Engineer: The target is a bacterial PD(D/E)XK endonuclease domain-containing protein.

Target sequence: MAITKQKGDIAEAFVMYLLKTQGFNVLIPWGEDTRYDIVSEKNGIFKRIQVKYVSSNNGVLDVAIRSSNNYNVKPYTSSEIDIIAAFCPLLNKVYFLPLNIIKNRRSLKLRLQQSRNQQKKNVVMAVQYESRFDLLER

Starting minibinder: MNKEEAEKLRNFTEEEAKKVAREFLKEVLPEEEKEKVDKVSISLWFQLDGDSLSVYVEFKGEILRFFEEV

Predicted starting complex, target first:
Amino acid sequence: MAITKQKGDIAEAFVMYLLKTQGFNVLIPWGEDTRYDIVSEKNGIFKRIQVKYVSSNNGVLDVAIRSSNNYNVKPYTSSEIDIIAAFCPLLNKVYFLPLNIIKNRRSLKLRLQQSRNQQKKNVVMAVQYESRFDLLER
Amino acid sequence: MNKEEAEKLRNFTEEEAKKVAREFLKEVLPEEEKEKVDKVSISLWFQLDGDSLSVYVEFKGEILRFFEEV
């Protein structure tokens, strides 16, 4: 099994577990052509979730938003997915990234700690999206 | 959907399961929607809760459960 597929499977398993601990039902899409991996359900609200395995490098989580080779740069639409769940196993943390921050992007960098030098703009703090299960309930 | 059809669904391919889902939609939707059922993309989602299988169909944003095994 390729290491990339194994990591994806691991992330899905952890996200499904976390969703169950938070009281969600978890649905699996029938087929392989969807742009999402799982569907969450709670109180009749369904969300199509793409799961991503992420690792920390120098205090940054780099979330790949494009899912395969040679695809054009069209943004995700509401007809494709509702949200990305980025799971970092080493931190044991999940980050829920809604469409409004991932559209028109090939990747998104989440900073784990604020830079003392403040040398950067366009920084997104990971804590802002950590454990945002509330985004799946509305 | 009758009991025999439900018991066979667990062994279906994606295309076979979609065929069953479209037949279900034609049974439960208003007459004016029935002609659209074969022309619109649908999505199938399943859930296993213990030994219980549920299957949902999404059609034009509406989500219906068309199978539940107890």

Analyst: All structures and binding effects here are predictions, so experiments might show something different.

Engineer: If L9G, E14K, A17L and Y56L are made in the binder, does binding suffer?

Analyst: Yes, predicted binding suffers badly. In the starting design, binder L9, E14 and A17 surround target W30, while Y56 rests against target L27 and F46. The variant has no reliable placement on the target, and no single change can be blamed. The starting design remains the parent.

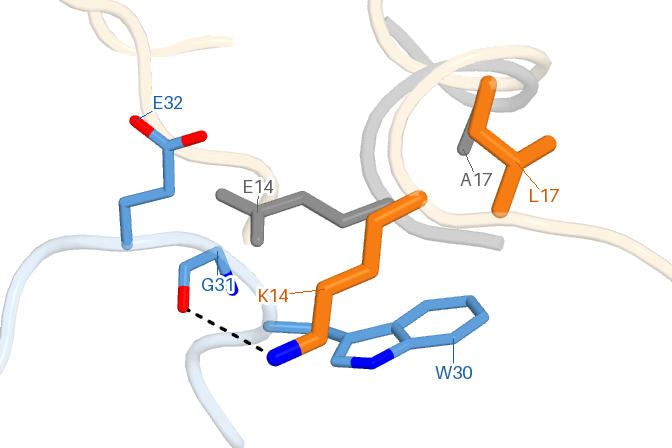
E14K and A17L near target W30, G31 and E32, with old side chains gray, new ones orange and target residues blue. Each close-up shows one of several predicted models, with close polar atoms joined by dashes; only those that persist from model to model count as bonds in the text.

Engineer: Should the Q47M variant bind worse than the parent?

Analyst: No, it should bind about the same. Methionine still lies against target N25 but gives up glutamine's hydrogen bond to it, which suggests that this bond is dispensable. The parent keeps Q47.

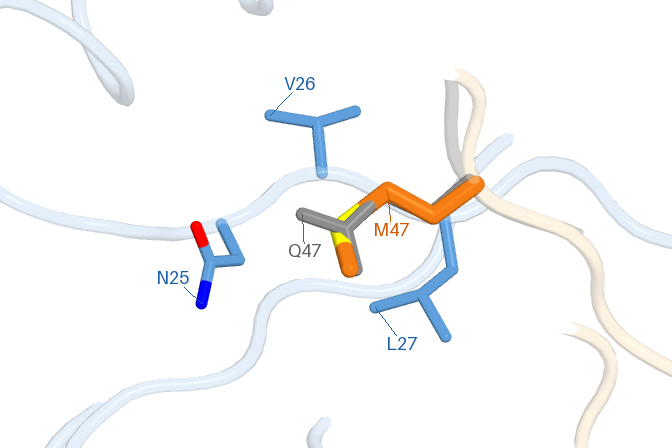
Q47M beside target N25, V26 and L27.

Engineer: Is a variant with V20I, W45F and F46K expected to keep, gain or lose binding?

Analyst: It is expected to lose binding. The smaller ring at binder 45 picks up target I28 but loses target F46, R48 and the hydrogen bond to Y36. Lysine at binder 46 keeps its backbone bond to target I28 without packing against it, and binder E14 loses target G31. Position 20 makes no lasting contact either way. Reduced aromatic packing is a plausible cause, though the changes are not separated. None is kept.

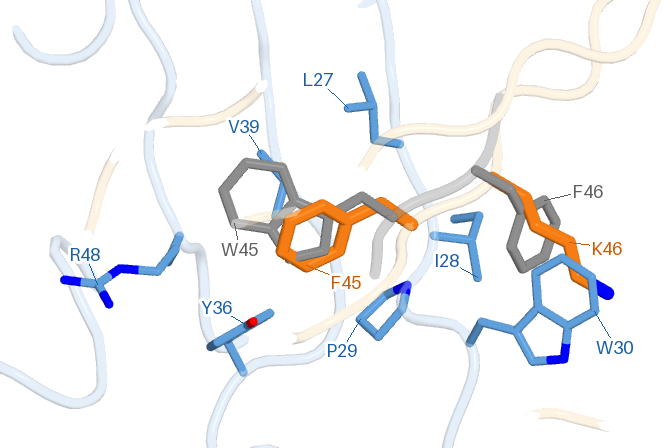
W45F and F46K with target L27, I28, P29, W30, Y36, V39 and R48.

Engineer: What happens to affinity when I63M is introduced?

Analyst: Predicted affinity falls, so I63 stays. Both side chains reach target F46 from the binder's third strand, so the contacts do not explain the loss. The stiffer, branched isoleucine may simply fit that ring better.

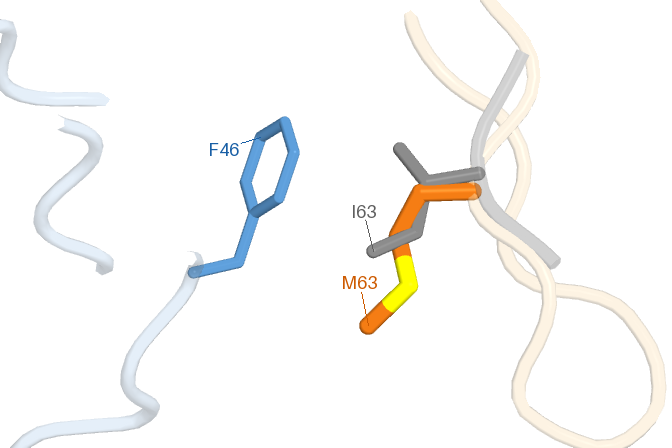
I63M next to target F46.

Engineer: Could F46Y in the binder boost binding?

Analyst: Yes, it is predicted to, and this variant becomes the parent. Tyrosine keeps the backbone hydrogen bond to target I28 and the ring packing against target I28 and W30. Its hydroxyl shows no new contact that would account for the gain.

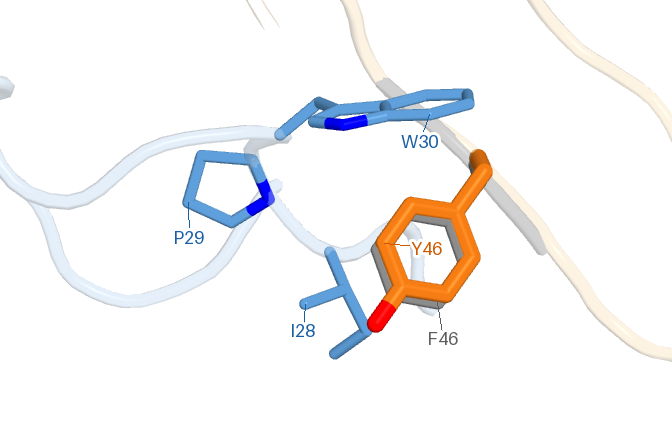
F46Y with target I28, P29 and W30.

Engineer: If L9Y, E35K, L44V and Q47R are added, does binding suffer?

Analyst: No, modelled binding improves, and all four carry forward. In this parent, Q47 leans on target L27, whereas arginine contacts target N25 and hydrogen-bonds to it. Binder V44 preserves leucine's backbone bond and packing with target W30. Binder Y9 grazes that tryptophan, which L9 no longer steadily touches, and binder F12 gains a backbone hydrogen bond to it. Position 35 stays off the interface. The added bonds may help, but the credit cannot be assigned.

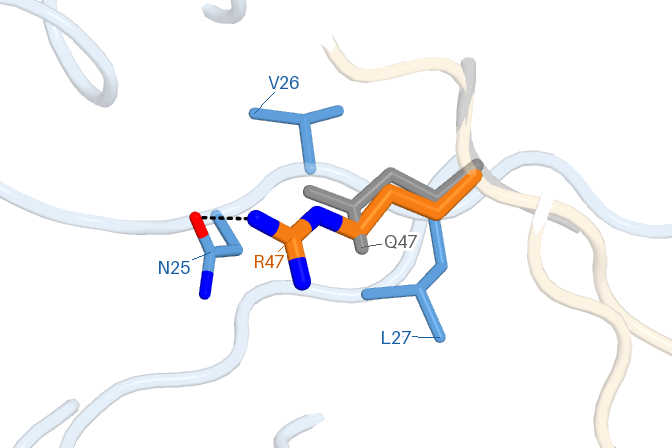
Q47R beside target N25, V26 and L27.

Engineer: Should we expect F12M to bind worse than this parent?

Analyst: No, the prediction is about level. This loop residue keeps its backbone bond to target W30 but stops packing against it. Binder Y9 settles onto that ring and binder D49 forms a salt bridge with target K20, perhaps compensating. F12 stays.

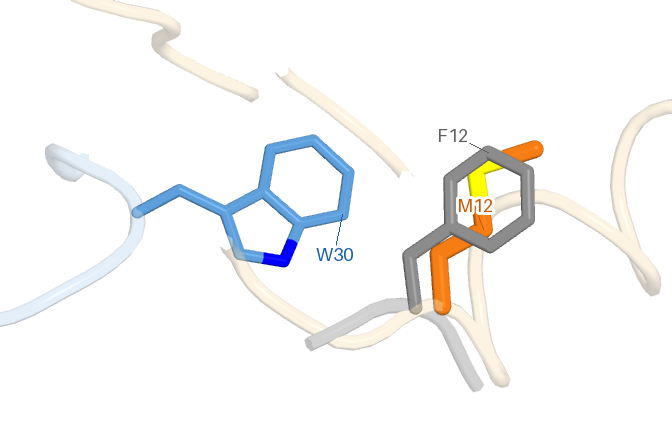
F12M next to target W30.

Engineer: Do E14L, W45Y and Y46F together keep, gain or lose binding?

Analyst: They are expected to lose a great deal, and are dropped. In the parent, E14 covers target W30 and G31, while W45 spans a broad patch and hydrogen-bonds to target Y36. No dependable complex emerges for the variant. Since the starting design docks with phenylalanine at 46, the other two changes are the likelier main causes.

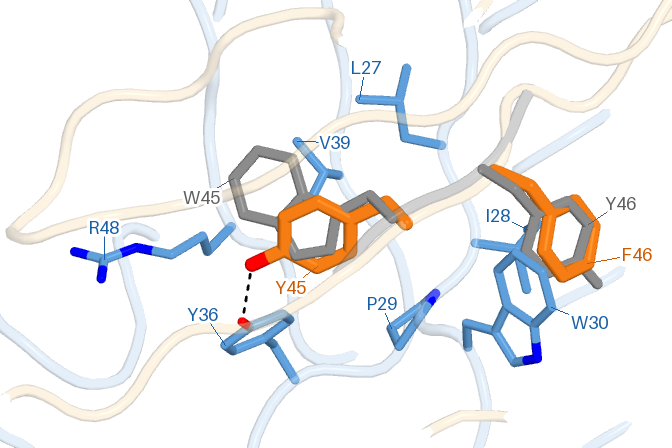
W45Y and Y46F with target L27, I28, P29, W30, Y36, V39 and R48.

Engineer: What does E14F alone do to affinity?

Analyst: Computed affinity falls sharply. Binder E14, on the second helix, sits near the like charge of target D33, so removing it might look helpful. Yet although phenylalanine still touches target W30 and G31, binder F12 loses its backbone bond to W30. The bulky ring may disturb the fit around this target loop. E14 stays.

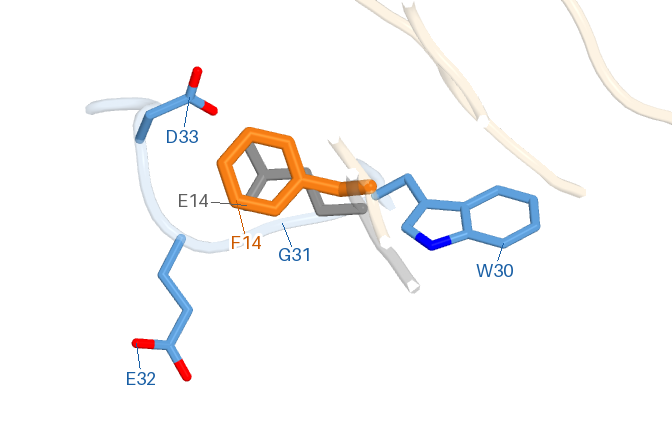
E14F near target W30, G31, E32 and D33.

Engineer: Could T13S, E14Q, Y46A and R47Y strengthen binding?

Analyst: No, they greatly weaken predicted binding and leave the binder's position uncertain. In the parent, T13 only brushes target W30, E14 lies against it, Y46 covers target I28 and W30, and R47 bonds to target N25. Losing the ring at 46 is a reasonable suspect, but is not isolated here. The parent stands.

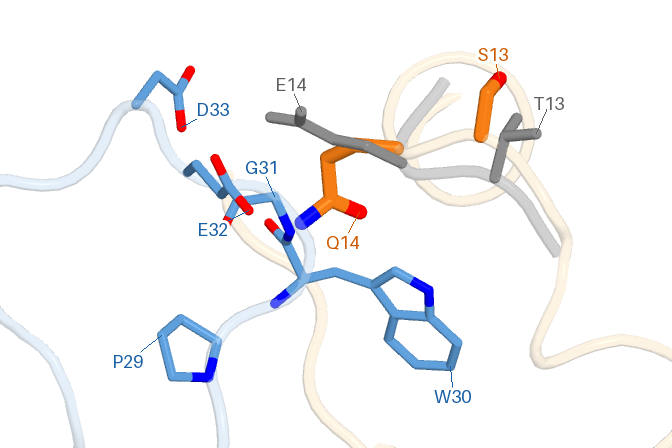
E14Q and T13S, overlaid on the parent's pose, with target P29 through D33.

Engineer: If W45R is made, does binding suffer?

Analyst: Yes, severely in the prediction, with no trustworthy bound arrangement. The parent's tryptophan, on the first strand, contacts target L27, P29, Y36, V39, F46 and R48. Arginine probably cannot replace a broad ring on this largely hydrophobic surface, and it would bring positive charge near target R48. W45 stays.

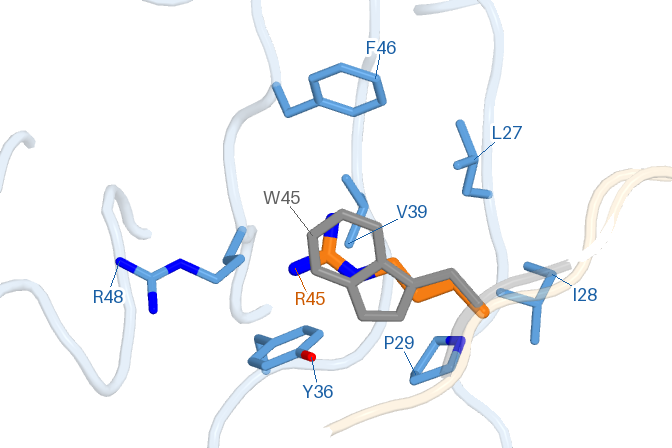
W45R, overlaid on the parent's pose, among target L27, I28, P29, Y36, V39, F46 and R48.

Engineer: Should the Y56E variant bind worse than the parent?

Analyst: Yes, it is predicted to bind far worse, and it finds no convincing placement. Binder Y56 extends from the second strand onto target L27 and F46. Glutamate would remove that ring and put a charge against two nonpolar side chains, which is probably costly. Y56 stays.

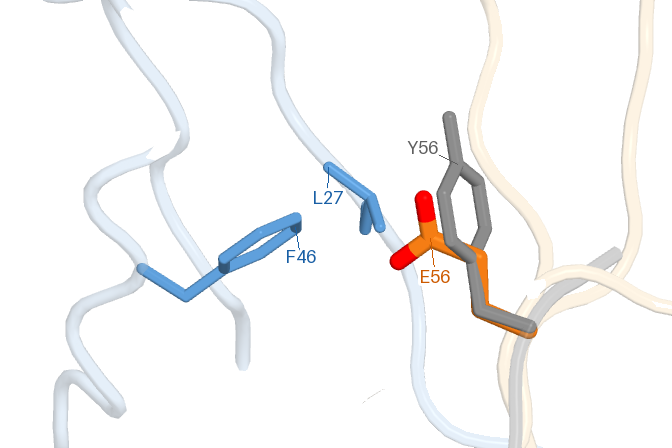
Y56E, overlaid on the parent's pose, with target L27 and F46.

Engineer: Is Y46L expected to keep, gain or lose binding?

Analyst: It is expected to lose heavily, so Y46 stays. Leucine retains the backbone bond to target I28 and the contact with target W30, but no longer packs against I28. Binder R47 also loses its bond to target N25. Lysine at 46 loses the same packing, suggesting that an aromatic ring is needed to span I28 and W30.

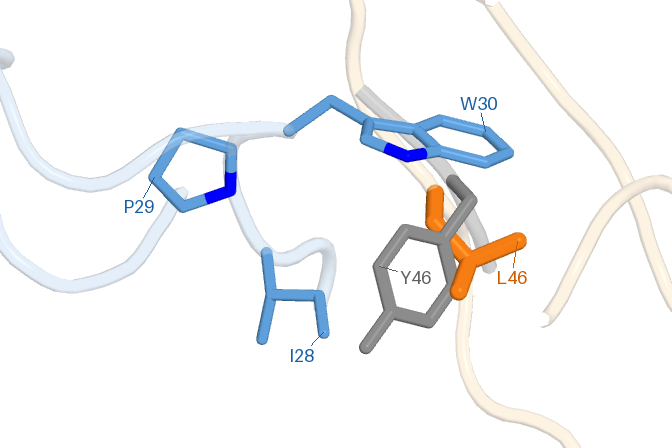
Y46L with target I28, P29 and W30.

Engineer: What happens to affinity with S52K?

Analyst: Predicted affinity rises, and K52 joins the parent. Neither serine nor lysine at this second-strand position touches the target consistently, so the contacts leave the gain unexplained.

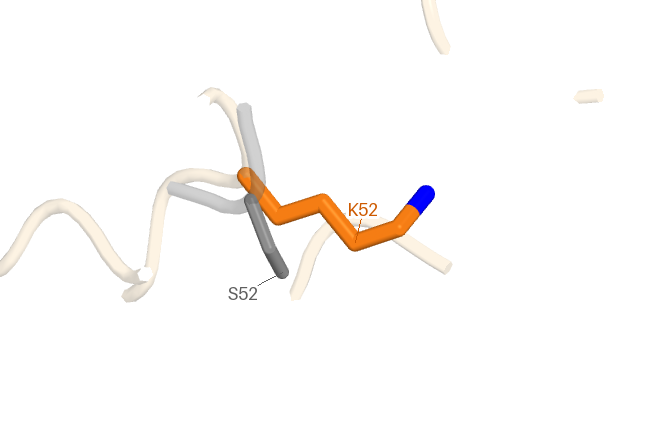
S52K, with no target residue close enough to be drawn.

Engineer: Could F12M, A17M, R47L and L48D boost binding?

Analyst: No, modelled binding drops steeply, with no clear docking, and none is kept. In the parent, F12 and A17 touch target W30, R47 now rests on target N25 and L27, and L48 has no stable target contact. F12M alone is about neutral in an earlier parent. Crowding at 17 or a strand-unfriendly aspartate at 48 could be responsible, but neither is isolated.

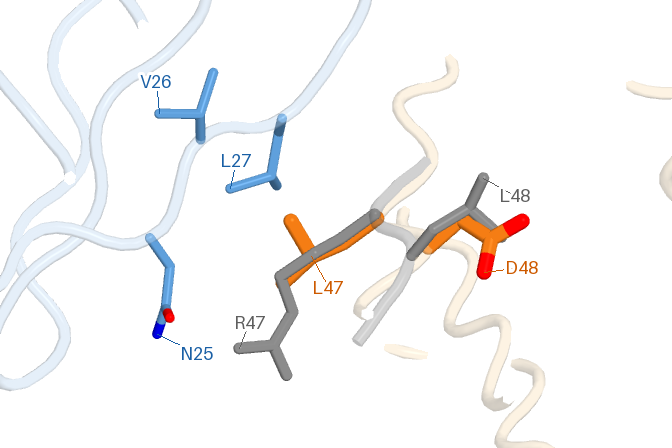
R47L and L48D, overlaid on the parent's pose, near target N25, V26 and L27.

Engineer: If L53F is made, does binding suffer?

Analyst: Yes, predicted binding suffers. Leucine makes no regular target contact, whereas phenylalanine just reaches target W30, and binder D49 gains a salt bridge to target K20. These additions do not explain a loss, though the larger ring might strain the binder's own packing. L53 stays.

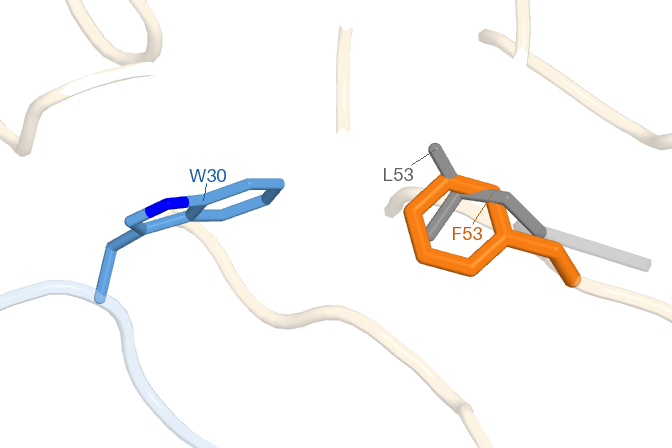
L53F near target W30.

Engineer: Should a variant with R47L, V55A and E62K bind worse than the parent?

Analyst: No, it is predicted to bind better, and all three carry forward. Binder L47 contacts target N25 and L27 as arginine does, A55 touches target W30 as valine does, and position 62 remains off the interface. Leucine may suit the nonpolar target L27, but the unchanged partners do not reveal which change helps.

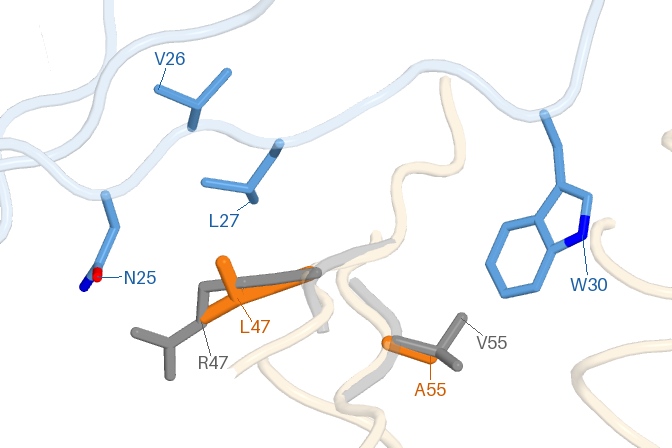
R47L and V55A with target N25, V26, L27 and W30.

Engineer: Does L47I keep, gain or lose binding?

Analyst: It is expected to lose binding. Isoleucine keeps target N25 but trades target L27 for V26. Branching closer to the backbone may steer it away from a useful hydrophobic contact. L47 stays.

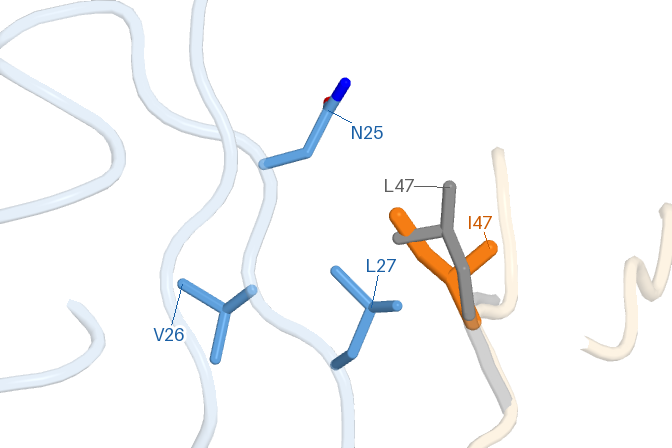
L47I beside target N25, V26 and L27.

Engineer: What happens to affinity when T13Y, W45V and Y56T are introduced?

Analyst: Computed affinity falls a long way, and no reliable complex results. The parent's T13 only skims target W30, but W45 and Y56 both cover target L27 and F46. Shrinking both rings probably strips that cover, in line with the single changes at those positions, though T13Y may contribute. None is kept.

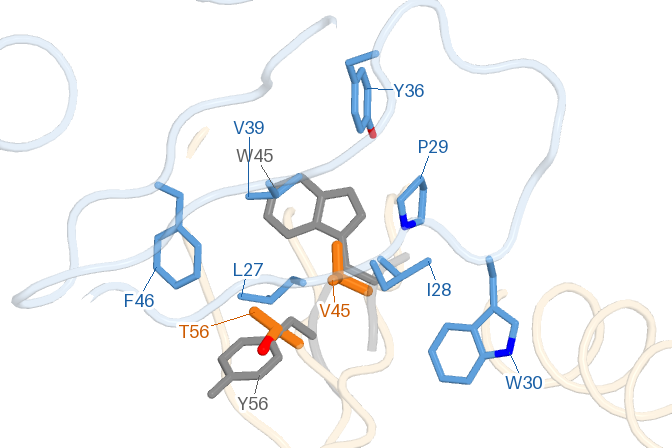
W45V and Y56T, overlaid on the parent's pose, with target L27, I28, P29, W30, Y36, V39 and F46.

Engineer: Which design is best overall?

Analyst: The current parent, which differs from the start by L9Y, E35K, L44V, F46Y, Q47L, S52K, V55A and E62K. It is predicted to bind far better than the starting design, and its interface is modelled with confidence.

Final sequence: MNKEEAEKYRNFTEEEAKKVAREFLKEVLPEEEKKKVDKVSISVWYLLDGDKLSAYVEFKGKILRFFEEV

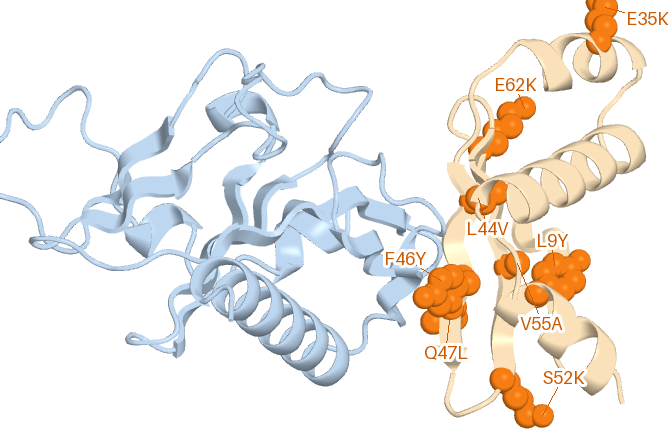
The final complex, with the target pale blue, the binder pale orange and side chains that differ from the start as orange spheres.

Engineer: What does this target want from a binder?

Analyst: The predictions favor a binder strand that pairs with the target's backbone, with binder 44 hydrogen-bonded to target W30 and binder 46 to target I28. They favor tryptophan at 45, covering target L27, P29, V39, F46 and R48 and bonding to Y36. At 46 they favor an aromatic ring spanning target I28 and W30, with tyrosine the best of those tried. Binder Y56 and I63 add cover on target F46. Position 47 is more tolerant, although leucine, which reaches target L27, does better than isoleucine.

Around target W30, the favored design places aromatic Y9 and F12, compact A17, V44 and A55, and E14, despite the nearby target D33. Lysine at binder 52 also helps predicted binding, without a direct contact to explain it.

The predictions argue against charged replacements for the rings at binder 45 and 56, leucine at 46, phenylalanine at 14 or 53, and methionine at 63. An extra contact or one less charge repulsion does not by itself mean stronger predicted binding.